# Side-chain substitutions in a minibinder against CbpM

The target is the chaperone modulatory protein CbpM from Gammaproteobacteria: MEQASMNTTLSLQLTLEECCQLVEAPSASLVEMVEYGIVDPGGSAPRDWRFDSVALGRLRRAVRLQRELELDWQAVAVALDLLDEVGRLRAENESLRRRLLRFMEY

The starting design is a minibinder of 78 residues: SEESMTEEEKEAERLLREFKRLLIALLKKIRAYRKQGMTLEEILEQEDARELYDKIAYLLENSFPEGIEELLDLLEGF

Folding the sequences together gives this model.
Amino acid sequence: MEQASMNTTLSLQLTLEECCQLVEAPSASLVEMVEYGIVDPGGSAPRDWRFDSVALGRLRRAVRLQRELELDWQAVAVALDLLDEVGRLRAENESLRRRLLRFMEY
Amino acid sequence: SEESMTEEEKEAERLLREFKRLLIALLKKIRAYRKQGMTLEEILEQEDARELYDKIAYLLENSFPEGIEELLDLLEGF
């Protein structure tokens, strides 16, 4: 009961059109972003796609990167994957440093 | 089918629609202020953006208070 209400409240489901308006990009560009794996919306066809908050944030980041670096969408997808990996490695490094510091306490 | 939806599910759908409406409005405000070079902290000091944020936060506190952190993460990244 409470879980169903919470899930519905948290289940932001934006349509393709809503995402286009929010990130200020044409639908053809968002279709390419899905095709290159930048985001993976729910649904089988573009009219049925639903984007959550994580997907929206990634779309916004992708559009900004594409504009700033003048990349095609395939290159944007590669760049975002590399940036994700850098972020993951930085987080892992920070976690290991904190664990080492705890072991060095006397 | 409509017969499969309880009154609780219908109420949850109404809340989700209101949340979505408010969030889209807030994101549009954030987008406009970002073009002016404002940070999220500065944006949420503006009366119009603050009002929308407070309404969304009120909805989340009544239904899912953990969602406030998710909201702030989205706004900061947008």

The site on CbpM includes a loop from T9 to L14, helical residues E18, Q21 and L22 with E24 just beyond them, and another helical surface bearing S53, L56, R60 and R64. Binder helix 1 runs along the loop and on toward target E24, while the binder's C-terminus lies near target L56 and R60.

All structures here are computational models of the complex, and every binding outcome is a prediction drawn from them. Each variant is compared with the template, the best design up to that point. Substitutions always refer to the binder.

## 1. F64V

Binder F64 sits in a loop and rests against target M6 and L10. With valine here, predicted affinity decreases sharply, and the template is kept. The variant cannot be placed reliably on the target, so its contacts are unknown. Valine may be too short to cover the nonpolar surface that the ring reaches.

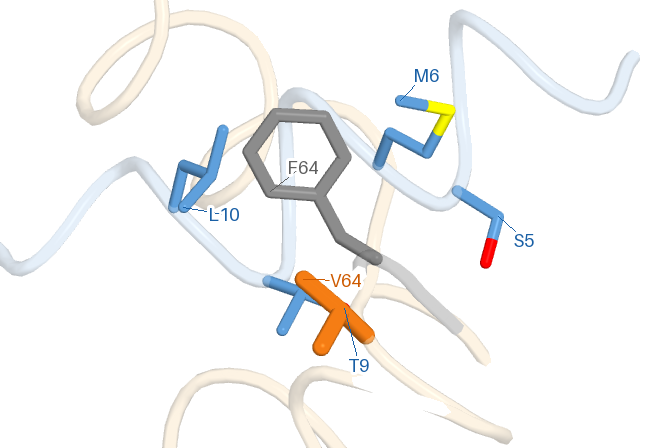
F64V laid onto the template's pose, with the old side chain in gray, the new one in orange, and target S5, M6, T9 and L10 in blue. These views use one predicted model apiece and draw its polar contacts as dashes; the text goes by what most predictions agree on, which may be fewer bonds.

## 2. F78Y

The binder's terminal residue, F78, lies against target L22, L56 and R60, and its backbone hydrogen-bonds to R60 and R64. The tyrosine variant is predicted to bind more weakly and is set aside. Its position on the target is uncertain, but an added hydroxyl could be costly between leucines that offer it no hydrogen bond.

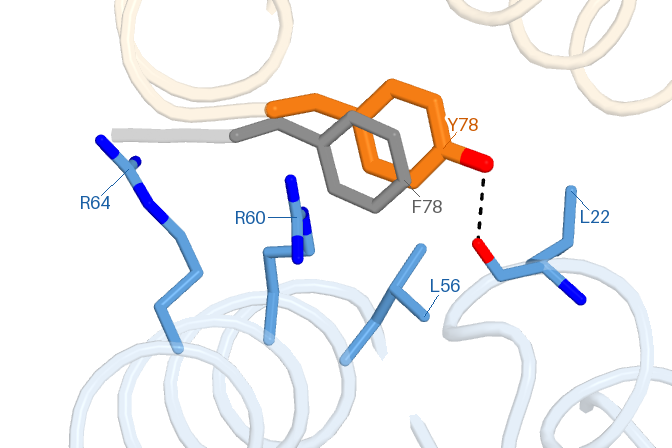
F78Y beside target L22, L56, R60 and R64.

## 3. L27P

L27, in binder helix 1, touches target L22. Proline brings a large decrease in predicted affinity, so leucine stays. No dependable model of the complex emerges. Proline lacks the amide hydrogen needed for helical hydrogen bonding, and it probably distorts this helix as well as removing a hydrophobic contact.

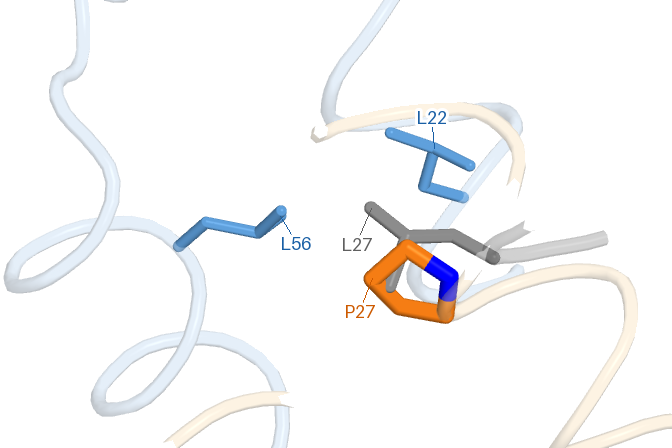
L27P laid onto the template's pose, with target L22 and L56.

## 4. L16Q

Earlier in helix 1, binder L16 only grazes target S11. The glutamine variant is predicted to bind more tightly and becomes the template.

Q16 hydrogen-bonds to the backbone of target T9 and S11 and lies against L10. Binder R31 also gains a bond to the backbone of target L22. Loops often leave backbone groups available, and the likely advantage of an amide is that it can pair with them where a hydrocarbon cannot.

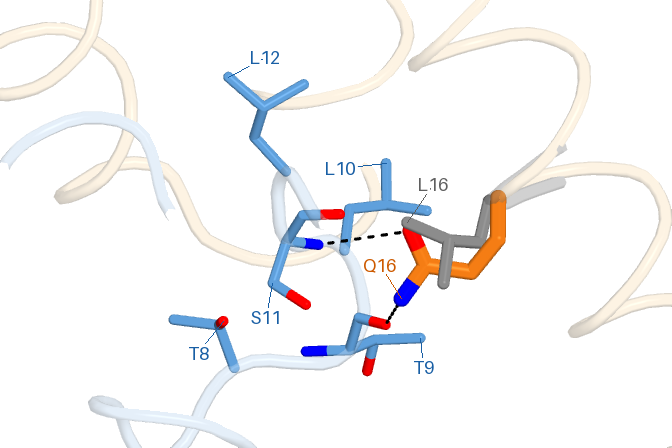
L16Q along target T8, T9, L10, S11 and L12.

## 5. S4E

S4 lies in a loop near the binder's N-terminus and has no persistent contact with CbpM. Predicted affinity is essentially unchanged with glutamate, which is not carried forward. The new residue finds no lasting partner either, so its charge is presumably too remote to matter.

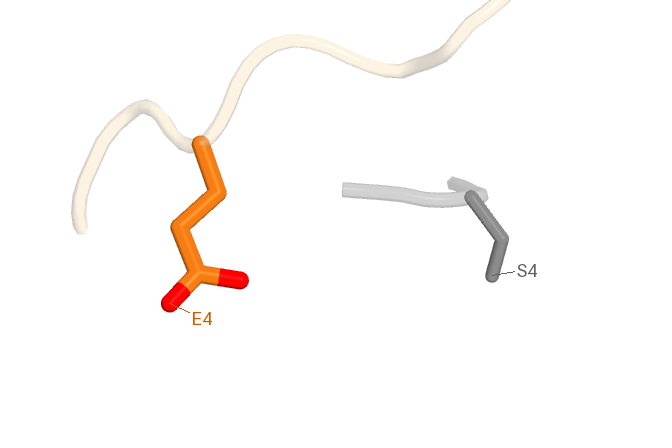
S4E with the old binder laid onto the new pose, and no target residue near enough to draw.

## 6. F19S

The ring of binder F19, in helix 1, covers target L10, S11 and L12. With serine, the design is predicted to bind more weakly, and the template stands.

S19 makes no sustained contact. The binder shifts, and its E70 gains hydrogen bonds to the backbone of target T9 and L10. These apparently do not make up for the lost aromatic surface.

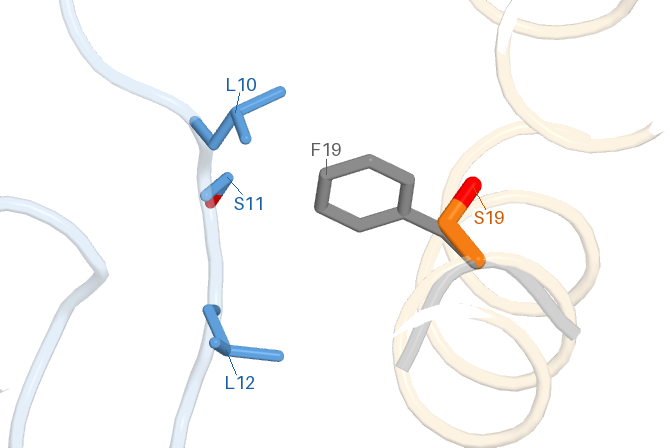
F19S opposite target L10, S11 and L12.

## 7. F19Y

The same binder ring, against target L10, S11 and L12, now receives a hydroxyl. Predicted affinity increases, and F19Y joins L16Q in the template.

Y19 touches target L10 and S11, without the L12 contact in this model and with no new hydrogen bond. The contacts do not explain the gain. Possibly a ring with a polar edge suits this loop of mixed polarity.

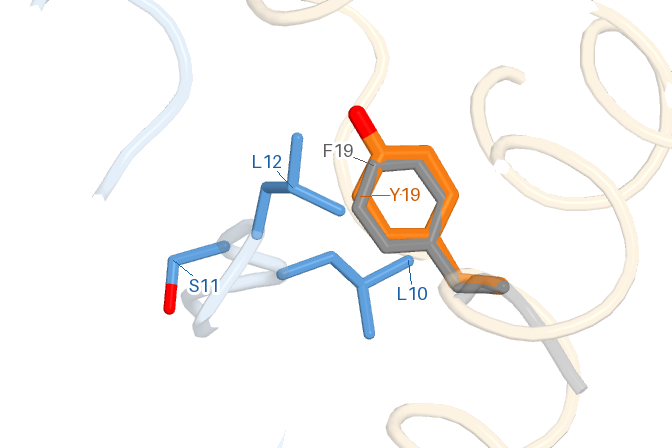
F19Y opposite target L10, S11 and L12.

## 8. R31K

Binder R31, in helix 1, hydrogen-bonds to the backbone of target Q21 and L22 and lies against E24, forming a salt bridge with it. The lysine variant is predicted to bind more weakly, so arginine is retained.

K31 preserves these interactions and also leans on target L22. Elsewhere, binder Q16 bonds to the backbone of target T9, a contact that varies between models, and binder K20 meets target L12. Nothing here accounts for the decrease, although arginine's broad guanidinium group may engage several acceptors with better geometry.

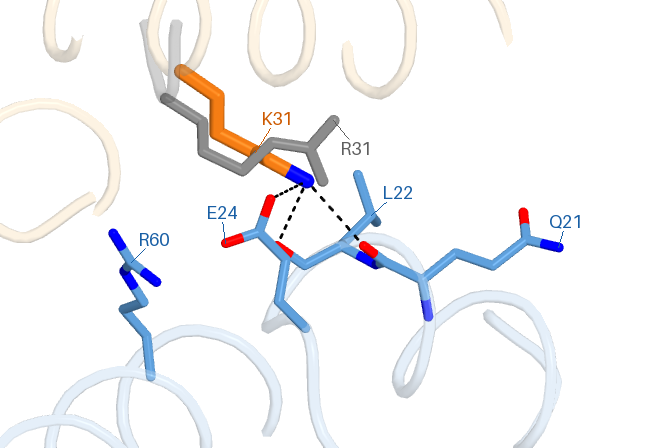
R31K with target Q21, L22, E24 and R60.

## 9. R31H

Histidine now replaces the binder arginine that links target E24 with the backbone of Q21 and L22. Predicted affinity decreases, leaving the template as it is.

H31 touches and hydrogen-bonds to target E24, but the salt bridge and backbone bonds are gone. The contacts of binder Q16 with target T9 and binder K20 with target L12 appear again. Shorter and mostly neutral, histidine seems unable to match arginine's network.

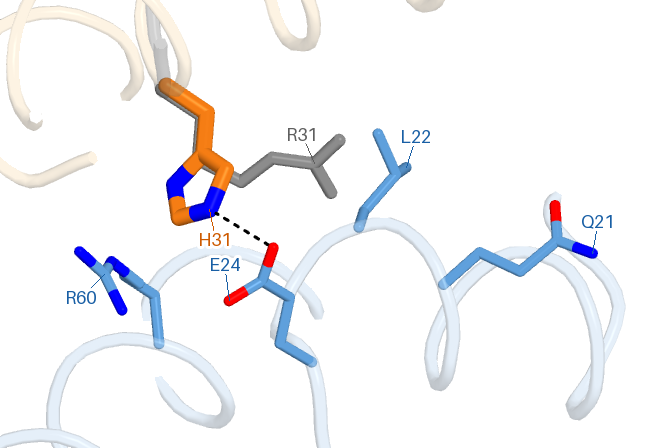
R31H with target Q21, L22, E24 and R60.

## 10. K28F

Binder K28, in helix 1, has only glancing contact with target Q21 and L22. Phenylalanine leaves predicted affinity about the same and is not adopted. Its ring settles against both residues, while binder I24 loses contact with target L22. One contact may simply be traded for another.

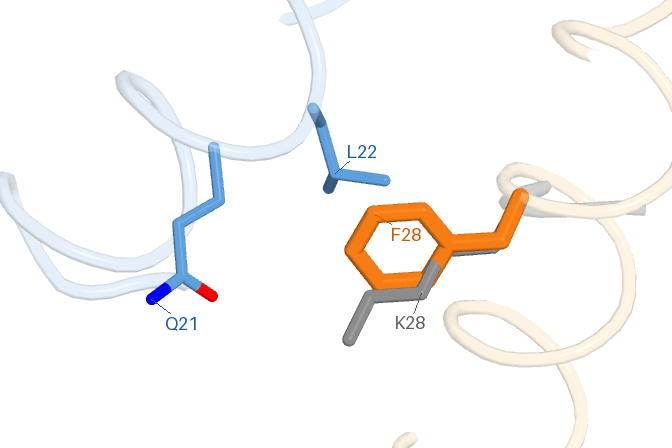
K28F near target Q21 and L22.

## 11. K20Y

From helix 1, binder K20 forms a salt bridge with target E18 and a hydrogen bond to the backbone of Q13. The tyrosine variant is predicted to bind much more weakly and is dropped.

Y20 rests on target L12 and L14 and hydrogen-bonds to E18. However, the charge pair and the backbone bond disappear, and binder L27 loses contact with target L22. Added hydrophobic surface appears to be a poor exchange for a well-placed positive charge.

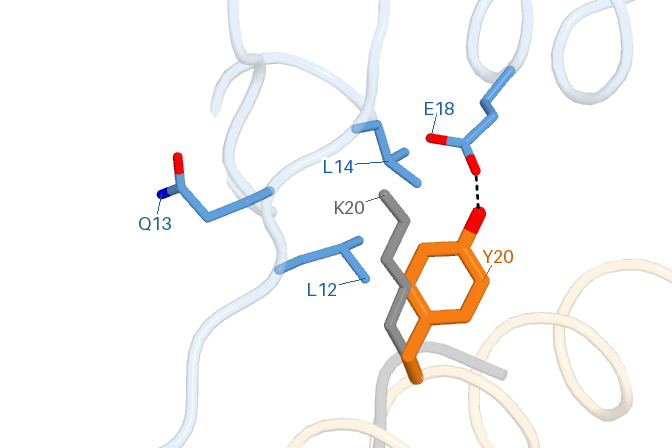
K20Y among target L12, Q13, L14 and E18.

## 12. Q16V

In the current template, binder Q16 touches target L10 and hydrogen-bonds to the backbone of S11. Predicted affinity decreases steeply with valine, so glutamine remains. V16 keeps only the L10 contact. The missing hydrogen bond is a likely cause, perhaps compounded by the low helix propensity of a β-branched residue.

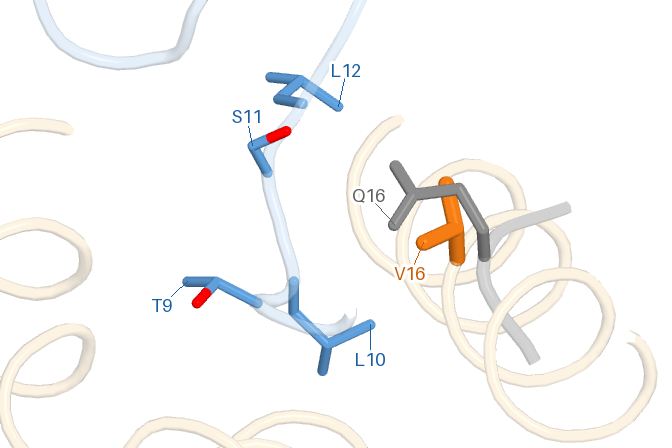
Q16V along target T9, L10, S11 and L12.

## 13. K28R

This substitution keeps the positive charge of binder K28, which brushes target Q21 and L22. The variant is predicted to bind about as tightly as the template, which keeps its lysine. R28 makes the same marginal contacts, suggesting that this position at the rim contributes little.

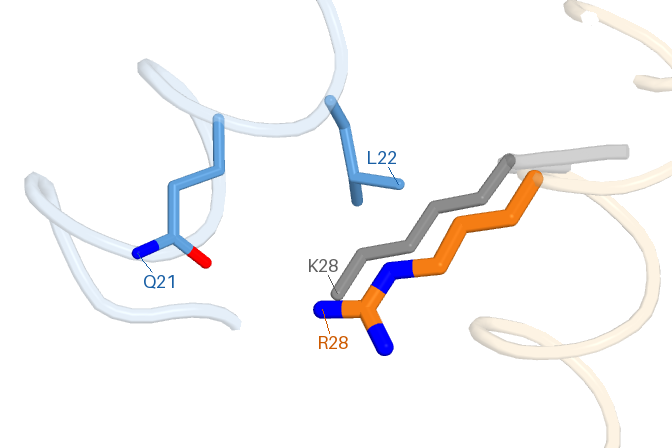
K28R near target Q21 and L22.

## 14. Q16F

An aromatic ring replaces binder Q16, with its contact to target L10 and its bond to the S11 backbone. The result is a decrease in predicted affinity, and the template is unchanged.

F16 spreads over target T8 through S11 but makes no hydrogen bond. Binder K20 and I24 gain contacts with target L14 and E18, respectively, while binder Y19 loses target S11 and binder L60 loses target L10. Broader coverage apparently cannot replace the amide's bond, and the ring may also displace its neighbors.

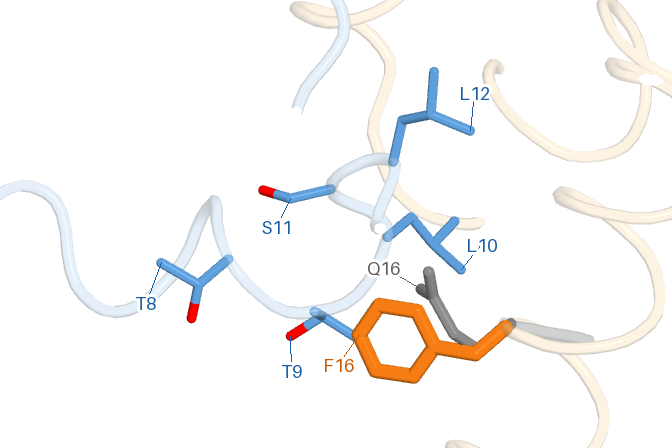
Q16F along target T8, T9, L10, S11 and L12.

## 15. L74Q

L74, in binder helix 4, sits against target S53. With glutamine, the design is predicted to bind more weakly, so leucine is kept. Q74 still reaches S53, but binder I24 loses contact with target L22. A polar amide may fit poorly with target L12 and L56 nearby.

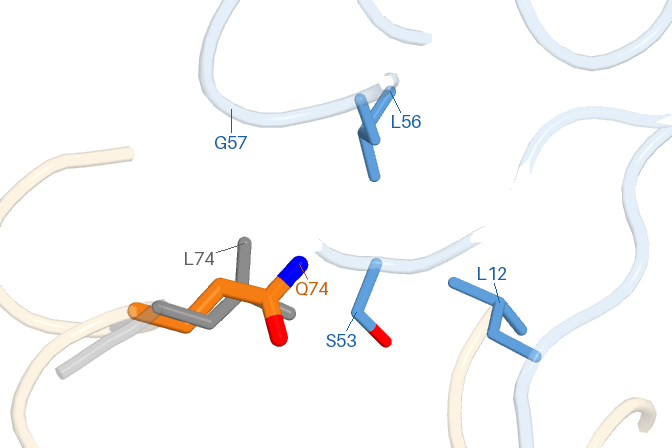
L74Q with target L12, S53, L56 and G57.

## 16. F78D

The template's terminal F78 nestles against target L22, L56 and R60, with its backbone hydrogen-bonded to R60. Aspartate greatly decreases predicted affinity and is not retained. The modeling yields no trustworthy bound arrangement. Despite the nearby target arginines, this spot probably calls for a nonpolar side chain, which would also explain the tyrosine result.

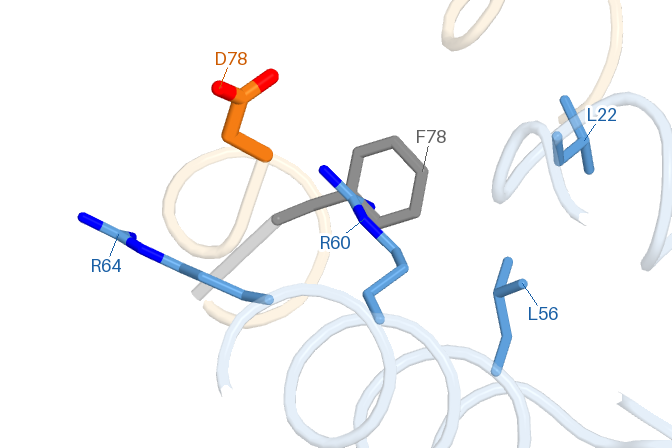
F78D beside target L22, L56, R60 and R64.

## 17. L23M

Binder L23, in helix 1, contacts target L12. The methionine variant is predicted to bind more tightly and becomes the template. M23 keeps the L12 contact, and neighboring binder I24 gains one with target E18. The flexible, unbranched side chain may let the helix seat more closely, though the contacts offer only a hint.

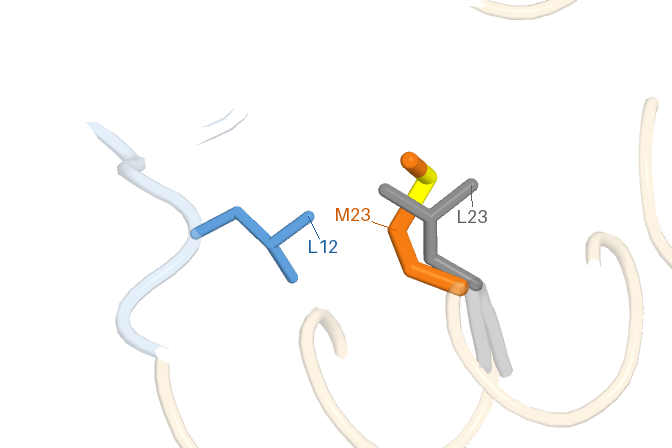
L23M against target L12.

## What CbpM wants from a binder

The best design carries L16Q/F19Y/L23M and is predicted to bind far more tightly than the start, with an interface modeled at high confidence.

Its sequence is: SEESMTEEEKEAERLQREYKRLMIALLKKIRAYRKQGMTLEEILEQEDARELYDKIAYLLENSFPEGIEELLDLLEGF

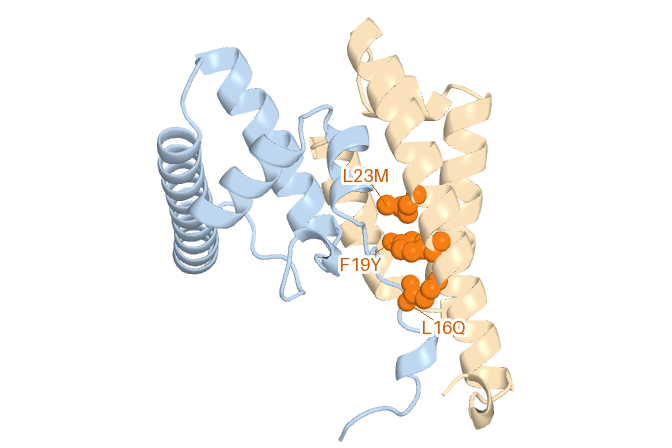
The final complex, with the target in pale blue, the binder in pale orange, and side chains that differ from the start as orange spheres.

Along the target loop, the predictions favor a mix of backbone hydrogen bonding and close packing. Binder position 16 does best with glutamine, which bonds to the backbone of target S11. Position 19 favors an aromatic ring, tyrosine over phenylalanine, and position 23 favors methionine over leucine against target L12.

They also favor positive side chains that reach both an acidic residue and the target backbone: binder K20 to target E18 and Q13, and binder R31 to target E24, Q21 and L22. Nonpolar support comes from binder L27 against target L22, binder F64 by the target loop, and binder L74 and F78 around target L56. Binder positions 4 and 28 are indifferent to the substitutions tried.

The predictions argue against proline within helix 1, hydrophobic residues at 16, small side chains at 19 or 64, added polarity at 74 or 78, and replacing K20 or R31, even with lysine in the latter case.